# Nanobody design review: a MogA/MoaB family protein

The target was a MogA/MoaB family molybdenum cofactor biosynthesis protein from Mesoaciditogaceae.

Target sequence: MKVAILTVSDRCSRNEMKDQNVETIKEMISGIGEVVAYEVVPDERELISRQLIFFCDDMKVDLVLTAGGTGFAPRDVTPEATKEIIEKEVPGIPEMMRVSTFFSKTHNSILSRATAGIRKSTLIVNLPGNPNGVREDLEVIMDILPLGISVLGGKPHNHAKLGDGTHDGT

Starting nanobody, numbered sequentially along the chain: QVQLVETGGGLVQPGGSLKLSCAASGSTSGLTIMGWYRQAPGKQRELVATMGRYGLANSEDSVKGRFTISRDNAKNTVYLQMNSLKPEDTAVYYCNAYSLDGSVTEYWGQGTQVTVSS

Folding the sequences together gives this model.
């Protein structure tokens, strides 16, 4: 699968802080996909949404992972920017990331406003702004990402089967 | 306020090579992703390859292994090395760039013709 990474951080966008999440994401994704794009944007809704659209519509990546902007800070708007451009919500992903981390790591996970959604043939998942949080959340969902992307990706060669369901093979 | 100028197009035989260059000038400090699109006669413009400012490349599957994108951030220049050229690669090749300097702005070059003919 082709993966794009979008870091959302005012300080990283101004070169005032090194992005410590990108290498963690690359390391964890390396077994299931190739990272083909990486960008840094400030915590600004329009800039986040436009970059997400470019990754989905122009580059047609399979997966976009965002990092940062999912908390309660006044400038945290990554979930809102994501919701503006997705066509389908995928609530189970962020729900499981919050619940699993709550019971195994930290009760602070319920403060996350992370979302996930589908735009065209691309899955977008919001991740937190720190390396430990990124690792914890990806560990929860890593095993299901290849299946989800396989179901999402590709155009069927036989249009008559599109209405039957999500599984053609056994 | 960014101008993109493509060079390096021309006529080449099948199996030949060309290297396209695109130099950005003007207010270039906000440039992020640069890349190449192509448009053959009667067809839609299609993405060929992109390179972000952090060195990650992406190429369309039909050109993977034959085309290599590279970028010199100090010169604000992106290159497309095209090897093993086929008649199907005949098109006008357009440079494209995004800028995040205060807003999201997309820039296009005027294009350079690549013709692959025996």

All structures and effects on binding were computed predictions, not measurements.

## The binder's loops and the target's Glu39 and Phe54

The first candidate put arginine in place of the binder's Asp101, and the predicted interaction suffered badly. Asp101, in CDR3, had no stable contact with the target, so no lost contact explained why the variant could not be placed reliably. The starting design remained the current lead.

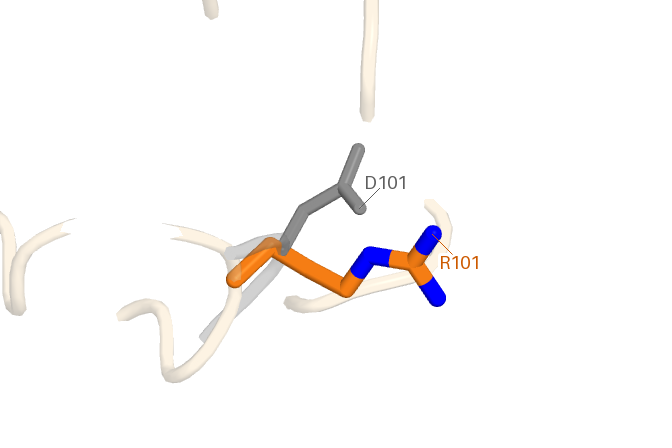
Arginine in place of Asp101, with no target residue near enough to draw; close-ups show old side chains in gray, new ones in orange and target residues in blue. In every panel, a dashed line is a polar contact in that particular model; the text follows the consensus of the predictions, so the two can differ.

Asparagine in place of the binder's Ile33 was predicted to be strongly unfavorable. This CDR1 isoleucine had rested against the target's Glu39 and Phe54. A polar amide may have covered that aromatic ring less well, and the binding position became uncertain.

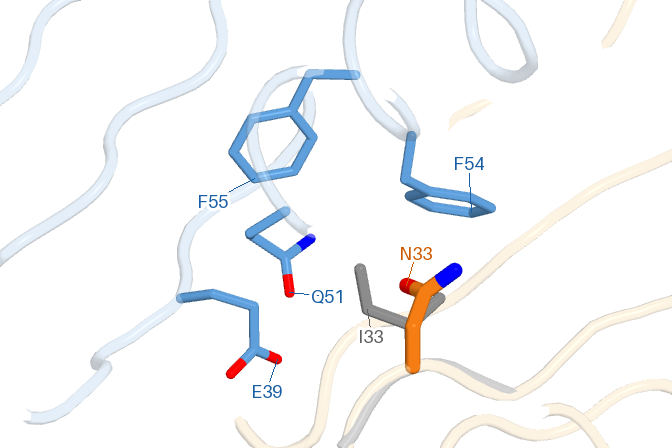
Asparagine in place of Ile33, with the target's Glu39, Gln51, Phe54 and Phe55.

With asparagine in place of Ile33, phenylalanine in place of Tyr54 and arginine in place of Asp101, binding was expected to fall far below the current lead's. The binder's Tyr54, in CDR2, had lain along the target's Tyr38, Glu39 and Val40. No dependable complex emerged, but the other two edits had each been damaging alone, so this said little about phenylalanine.

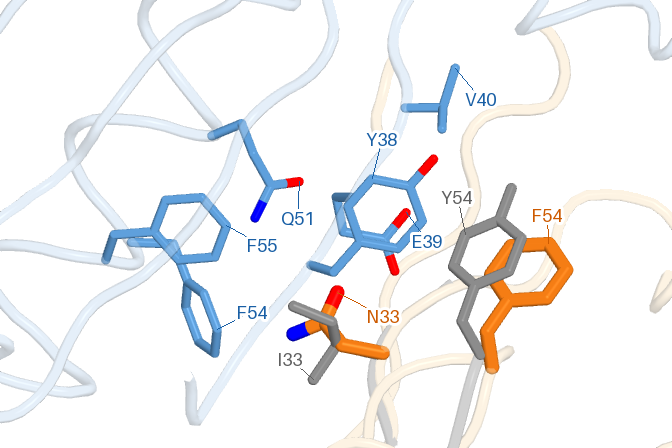
Asparagine at binder position 33 and phenylalanine at 54, with the target's Tyr38, Glu39, Val40 and Phe54.

For tryptophan in place of Tyr54, lysine in place of Ala57 and valine in place of Leu100, predicted binding pointed steeply downward. Ala57 had only grazed the target's Val36, and Leu100 its Val40, Val41 and Leu47. The bulkier ring at the well-packed position 54 was a plausible but unproven reason that the complex did not settle.

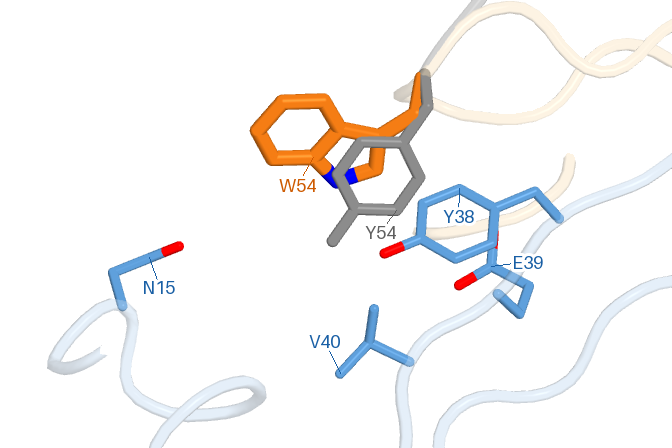
Tryptophan in place of Tyr54, with the target's Asn15, Tyr38, Glu39 and Val40.

Asparagine in place of Ile33, phenylalanine in place of Tyr54 and serine in place of Glu106 strengthened predicted binding, and became part of the current lead. Asn33 touched the target's Phe54 but not Glu39, while the binder's new phenylalanine kept the tyrosine's contacts. Glu106 had sat near the target's Asp58, whereas serine made no lasting contact. Relief of that charge repulsion may have offset the otherwise costly Asn33, although Ser106 was never tested alone.

Elsewhere, the binder's Thr50 met the target's Met59. Tyr98 and Leu100 gained hydrogen bonds involving backbone atoms with the target's Arg50, while Val104 stopped packing against it.

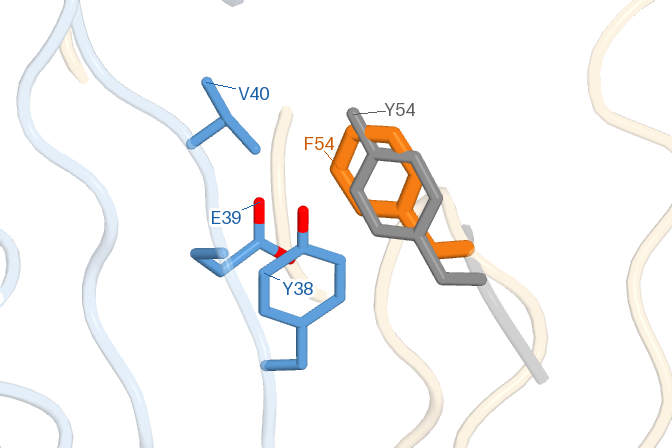
Phenylalanine in place of Tyr54, with the target's Tyr38, Glu39 and Val40.

## The target's Arg50 helix and Val35–Val40 stretch

A candidate with alanine in place of Tyr98, lysine in place of Leu100 and methionine in place of Asp101 came out far behind the current lead in prediction. Tyr98 had covered the target's Arg50 and Phe54, Leu100 had leaned on Arg50 and Gln51, and Asp101 had only brushed Arg50. Losing the ring or bringing a positive charge near Arg50 could each explain the uncertain placement.

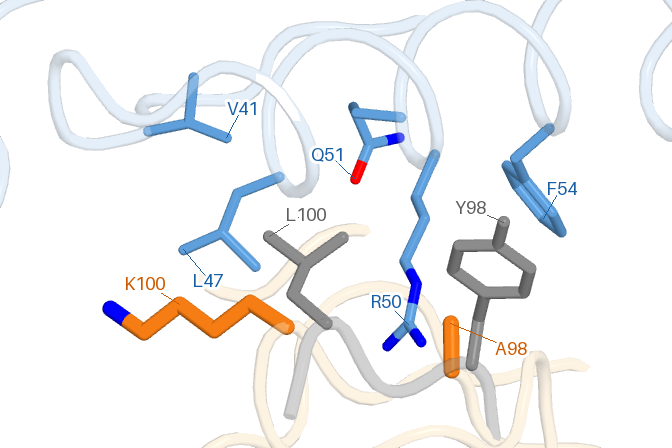
Lysine in place of Leu100 and alanine in place of Tyr98, with the target's Leu47, Arg50, Gln51 and Phe54.

With valine in place of the binder's Thr32, the modelled interaction suffered severely and no reliable arrangement remained. Thr32 had touched the target's Glu39 and hydrogen-bonded to Gln51. Valine is similar in shape but lacks the hydroxyl, suggesting that this polar group mattered.

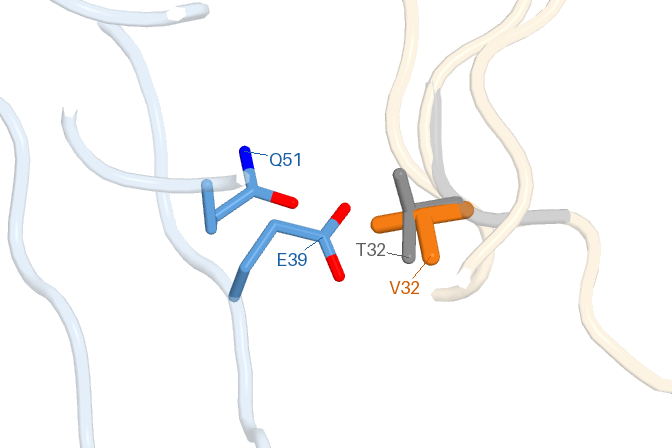
Valine in place of Thr32, with the target's Glu39 and Gln51.

Glycine in place of Leu56, serine in place of Asn58 and glycine in place of Ser103 were together computed to be highly unfavorable. Leu56 had spanned the target's Val35 through Tyr38, Asn58 had met Val36 and Met59, and Ser103 had scarcely reached Arg50. The smaller residues probably stripped packing from CDR2, leaving the binder without a clear position.

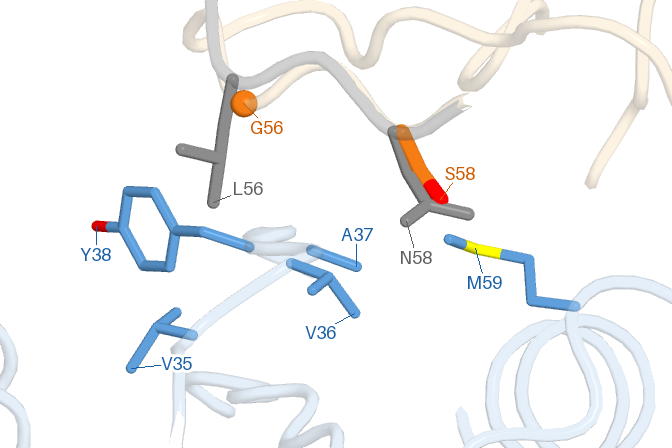
Glycine in place of Leu56 and serine in place of Asn58, with the target's Val35 through Tyr38 and Met59.

Given phenylalanine in place of Asn33, arginine in place of Leu56 and aspartate in place of Asn96, binding was expected to drop well below the current lead's. Asn33 had adjoined the target's Phe54, and Asn96 had no regular partner. Arginine may have suited Leu56's largely nonpolar patch poorly, especially near the target's Lys26, but no trustworthy complex was available to show this.

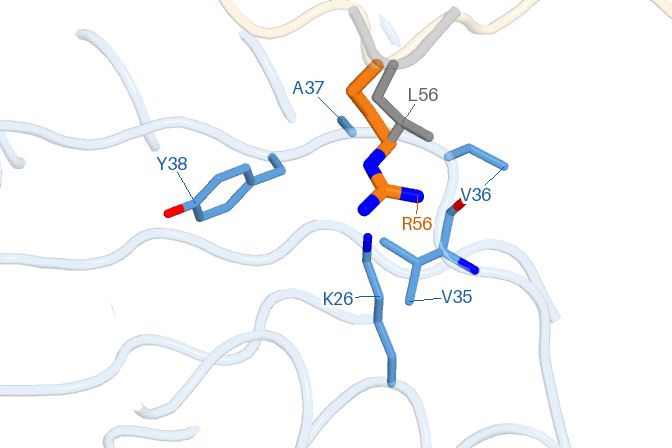
Arginine in place of Leu56, with the target's Lys26 and Val35 through Tyr38.

For methionine in place of Asn58, serine in place of Tyr98 and phenylalanine in place of Leu100, the predicted direction was sharply downward. These edits disturbed both the CDR2 contact with the target's Val36 and Met59 and the CDR3 contact around Arg50. The binder found no convincing fit, possibly because serine could not cover the target's Phe54 as Tyr98 had.

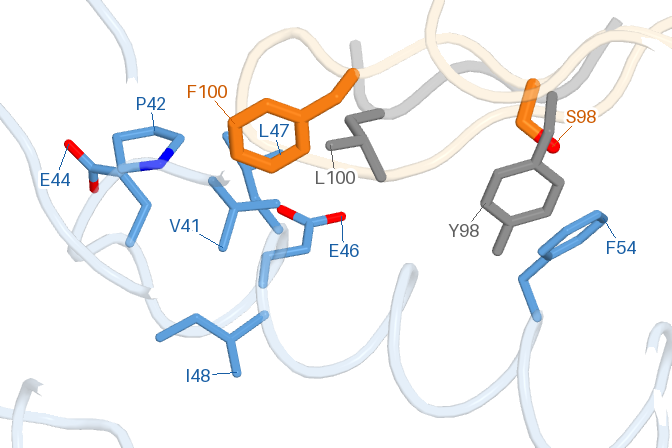
Phenylalanine in place of Leu100 and serine in place of Tyr98, with target residues including Val41, Leu47 and Phe54.

Threonine in place of Asn33, tryptophan in place of Tyr98 and serine in place of Asp101 greatly weakened predicted binding and left the placement unresolved. Asn33 and Tyr98 had both touched the target's Phe54, while Asp101 was peripheral. Tryptophan kept a ring but lacked tyrosine's hydroxyl, a possible cause that the accompanying edits obscured.

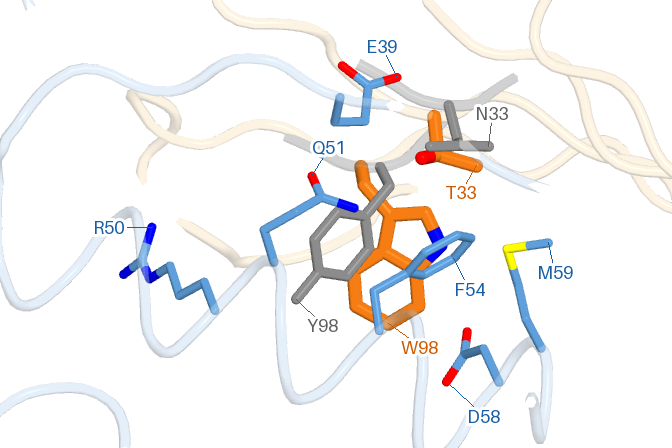
Threonine in place of Asn33 and tryptophan in place of Tyr98, with the target's Arg50, Gln51, Phe54 and Asp58.

Histidine in place of Asn33, tyrosine in place of Thr50 and histidine in place of Gly52 put the next candidate far behind the current lead in prediction. Asn33 and Thr50 had abutted the target's Phe54 and Met59 respectively, and Gly52 had no consistent contact. Adding rings at all three may have crowded the interface, whose geometry became doubtful.

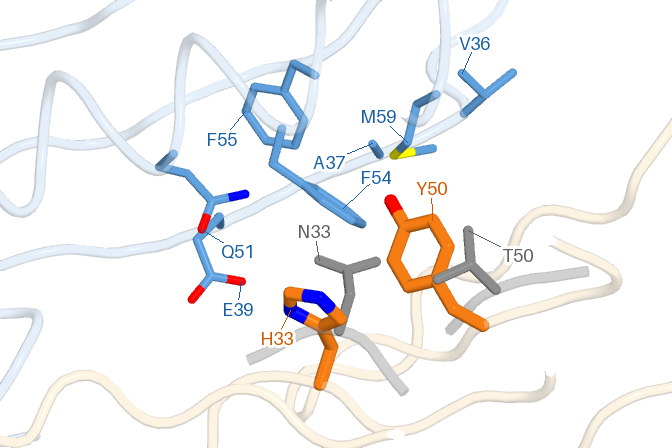
Tyrosine in place of Thr50 and histidine in place of Asn33, with target residues including Val36, Phe54 and Met59.

## Ring contacts in CDR2 and CDR3

With leucine in place of the binder's Phe54, the predicted interaction suffered heavily and lost its defined orientation. The ring had lain against the target's Tyr38, Glu39 and Val40. Leucine is also hydrophobic, so the flat aromatic surface was probably what counted.

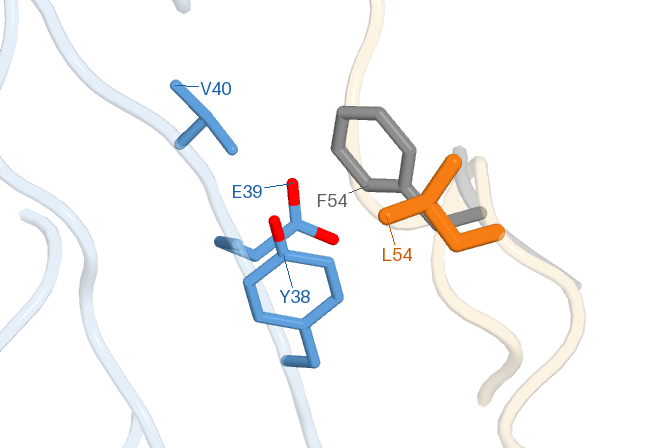
Leucine in place of the binder's Phe54, with the target's Tyr38, Glu39 and Val40.

Phenylalanine in place of the binder's Tyr98 was modelled as very unfavorable, with no secure placement. The edit kept the ring that had met the target's Arg50 and Phe54 and removed only the hydroxyl. That pointed to Tyr98's hydrogen bond with the Arg50 backbone as an anchor, consistent with the other replacements here.

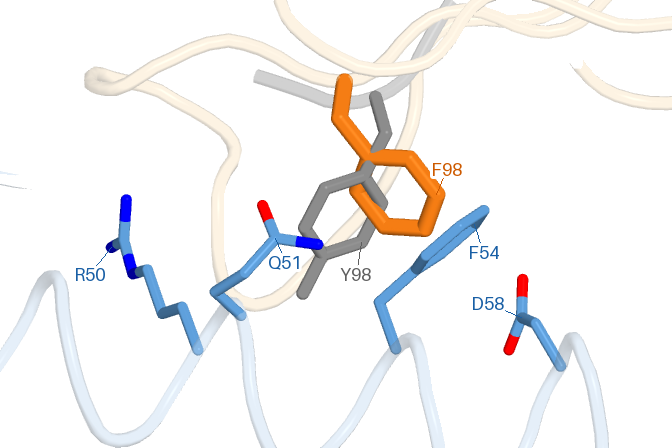
Phenylalanine in place of Tyr98, with the target's Arg50, Gln51, Phe54 and Asp58.

With tyrosine in place of Phe54, tryptophan in place of Leu56 and tryptophan in place of Gly102, binding was expected to rise, and this candidate became the current lead. The restored Tyr54 kept the same partners. Trp56 retained the target's Val35 through Tyr38 and also reached Lys26. Gly102 had made a backbone hydrogen bond to Arg50, whereas Trp102 lay against the target's Glu44, Glu46 and Leu47.

The binder's Asp61 regained a salt bridge to the target's Lys2, while Leu100's hydrogen bond and Thr105's packing with Arg50 disappeared. Broader coverage by the tryptophans probably helped, but no edit was isolated.

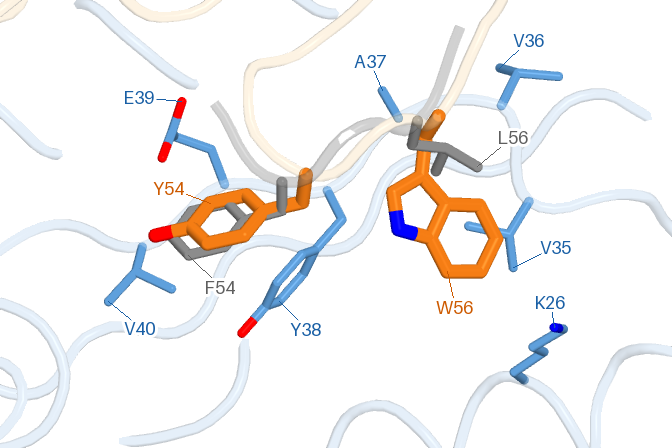
Tryptophan in place of Leu56 and tyrosine in place of Phe54, with the target's Lys26 and Val35 through Val40.

For tyrosine in place of the binder's Trp56, predicted binding moved upward, and the edit was kept. Tyrosine gave up the target's Val36 but still touched Lys26, Val35, Ala37 and Tyr38, and added a hydrogen bond to Lys26. Pairing a packing ring with a hydroxyl that can accept a bond from lysine likely explained the gain.

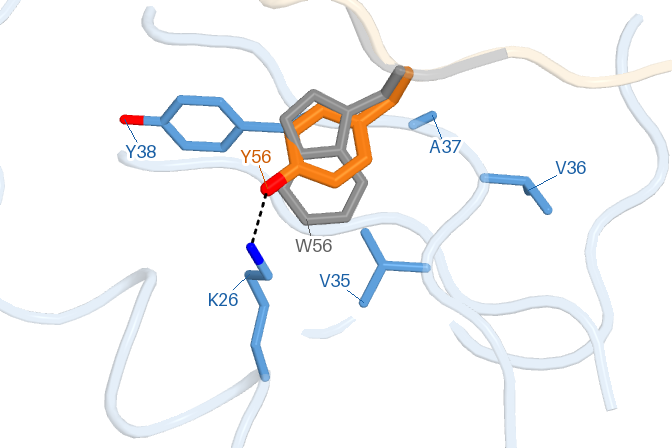
Tyrosine in place of Trp56, with the target's Lys26 and Val35 through Tyr38.

## The complete interface

That candidate was the overall best, with a confidently modelled interface and predicted binding far above the starting design's. It carried forward Asn33, Tyr56, Trp102 and Ser106.

Final sequence: QVQLVETGGGLVQPGGSLKLSCAASGSTSGLTNMGWYRQAPGKQRELVATMGRYGYANSEDSVKGRFTISRDNAKNTVYLQMNSLKPEDTAVYYCNAYSLDWSVTSYWGQGTQVTVSS

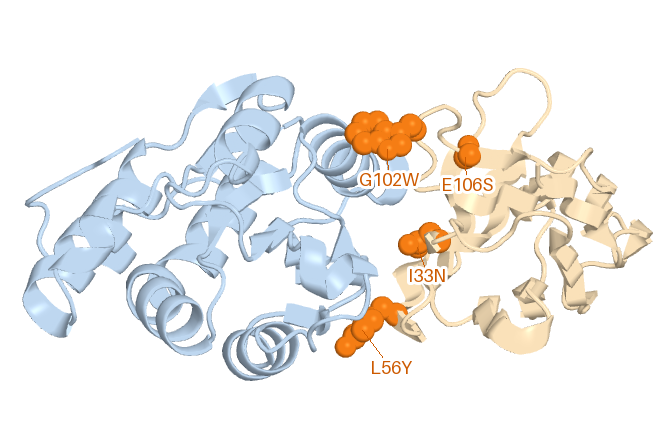
The final complex, with the target pale blue, the binder pale orange and side chains that differ from the start as orange spheres.

## What this target wants

Along the target's Val35–Val40 stretch, the predictions favored tyrosine or phenylalanine at binder position 54 and tyrosine at 56, within reach of the target's Lys26. On the helix bearing Arg50 and Phe54, they favored the binder's Tyr98 with its hydroxyl, backed by CDR3 backbone hydrogen bonds to Arg50. Trp102 and Ser106, which removed a negative charge near the target's Asp58, were favored only as parts of combinations.

The best model also paired the binder's Arg53, Asp61 and Lys64 with the target's Glu39, Lys2 and Glu34 respectively, and hydrogen-bonded the binder's Tyr37 to Asp58, though none of these residues was varied.

The predictions argued against removing the hydroxyl of Thr32 or Tyr98, leucine at binder position 54, arginine at 101, and Asn33 without its accompanying edits. Less certainly, they disfavored shrinking the binder's positions 56 and 58 or crowding 33, 50 and 52 with rings.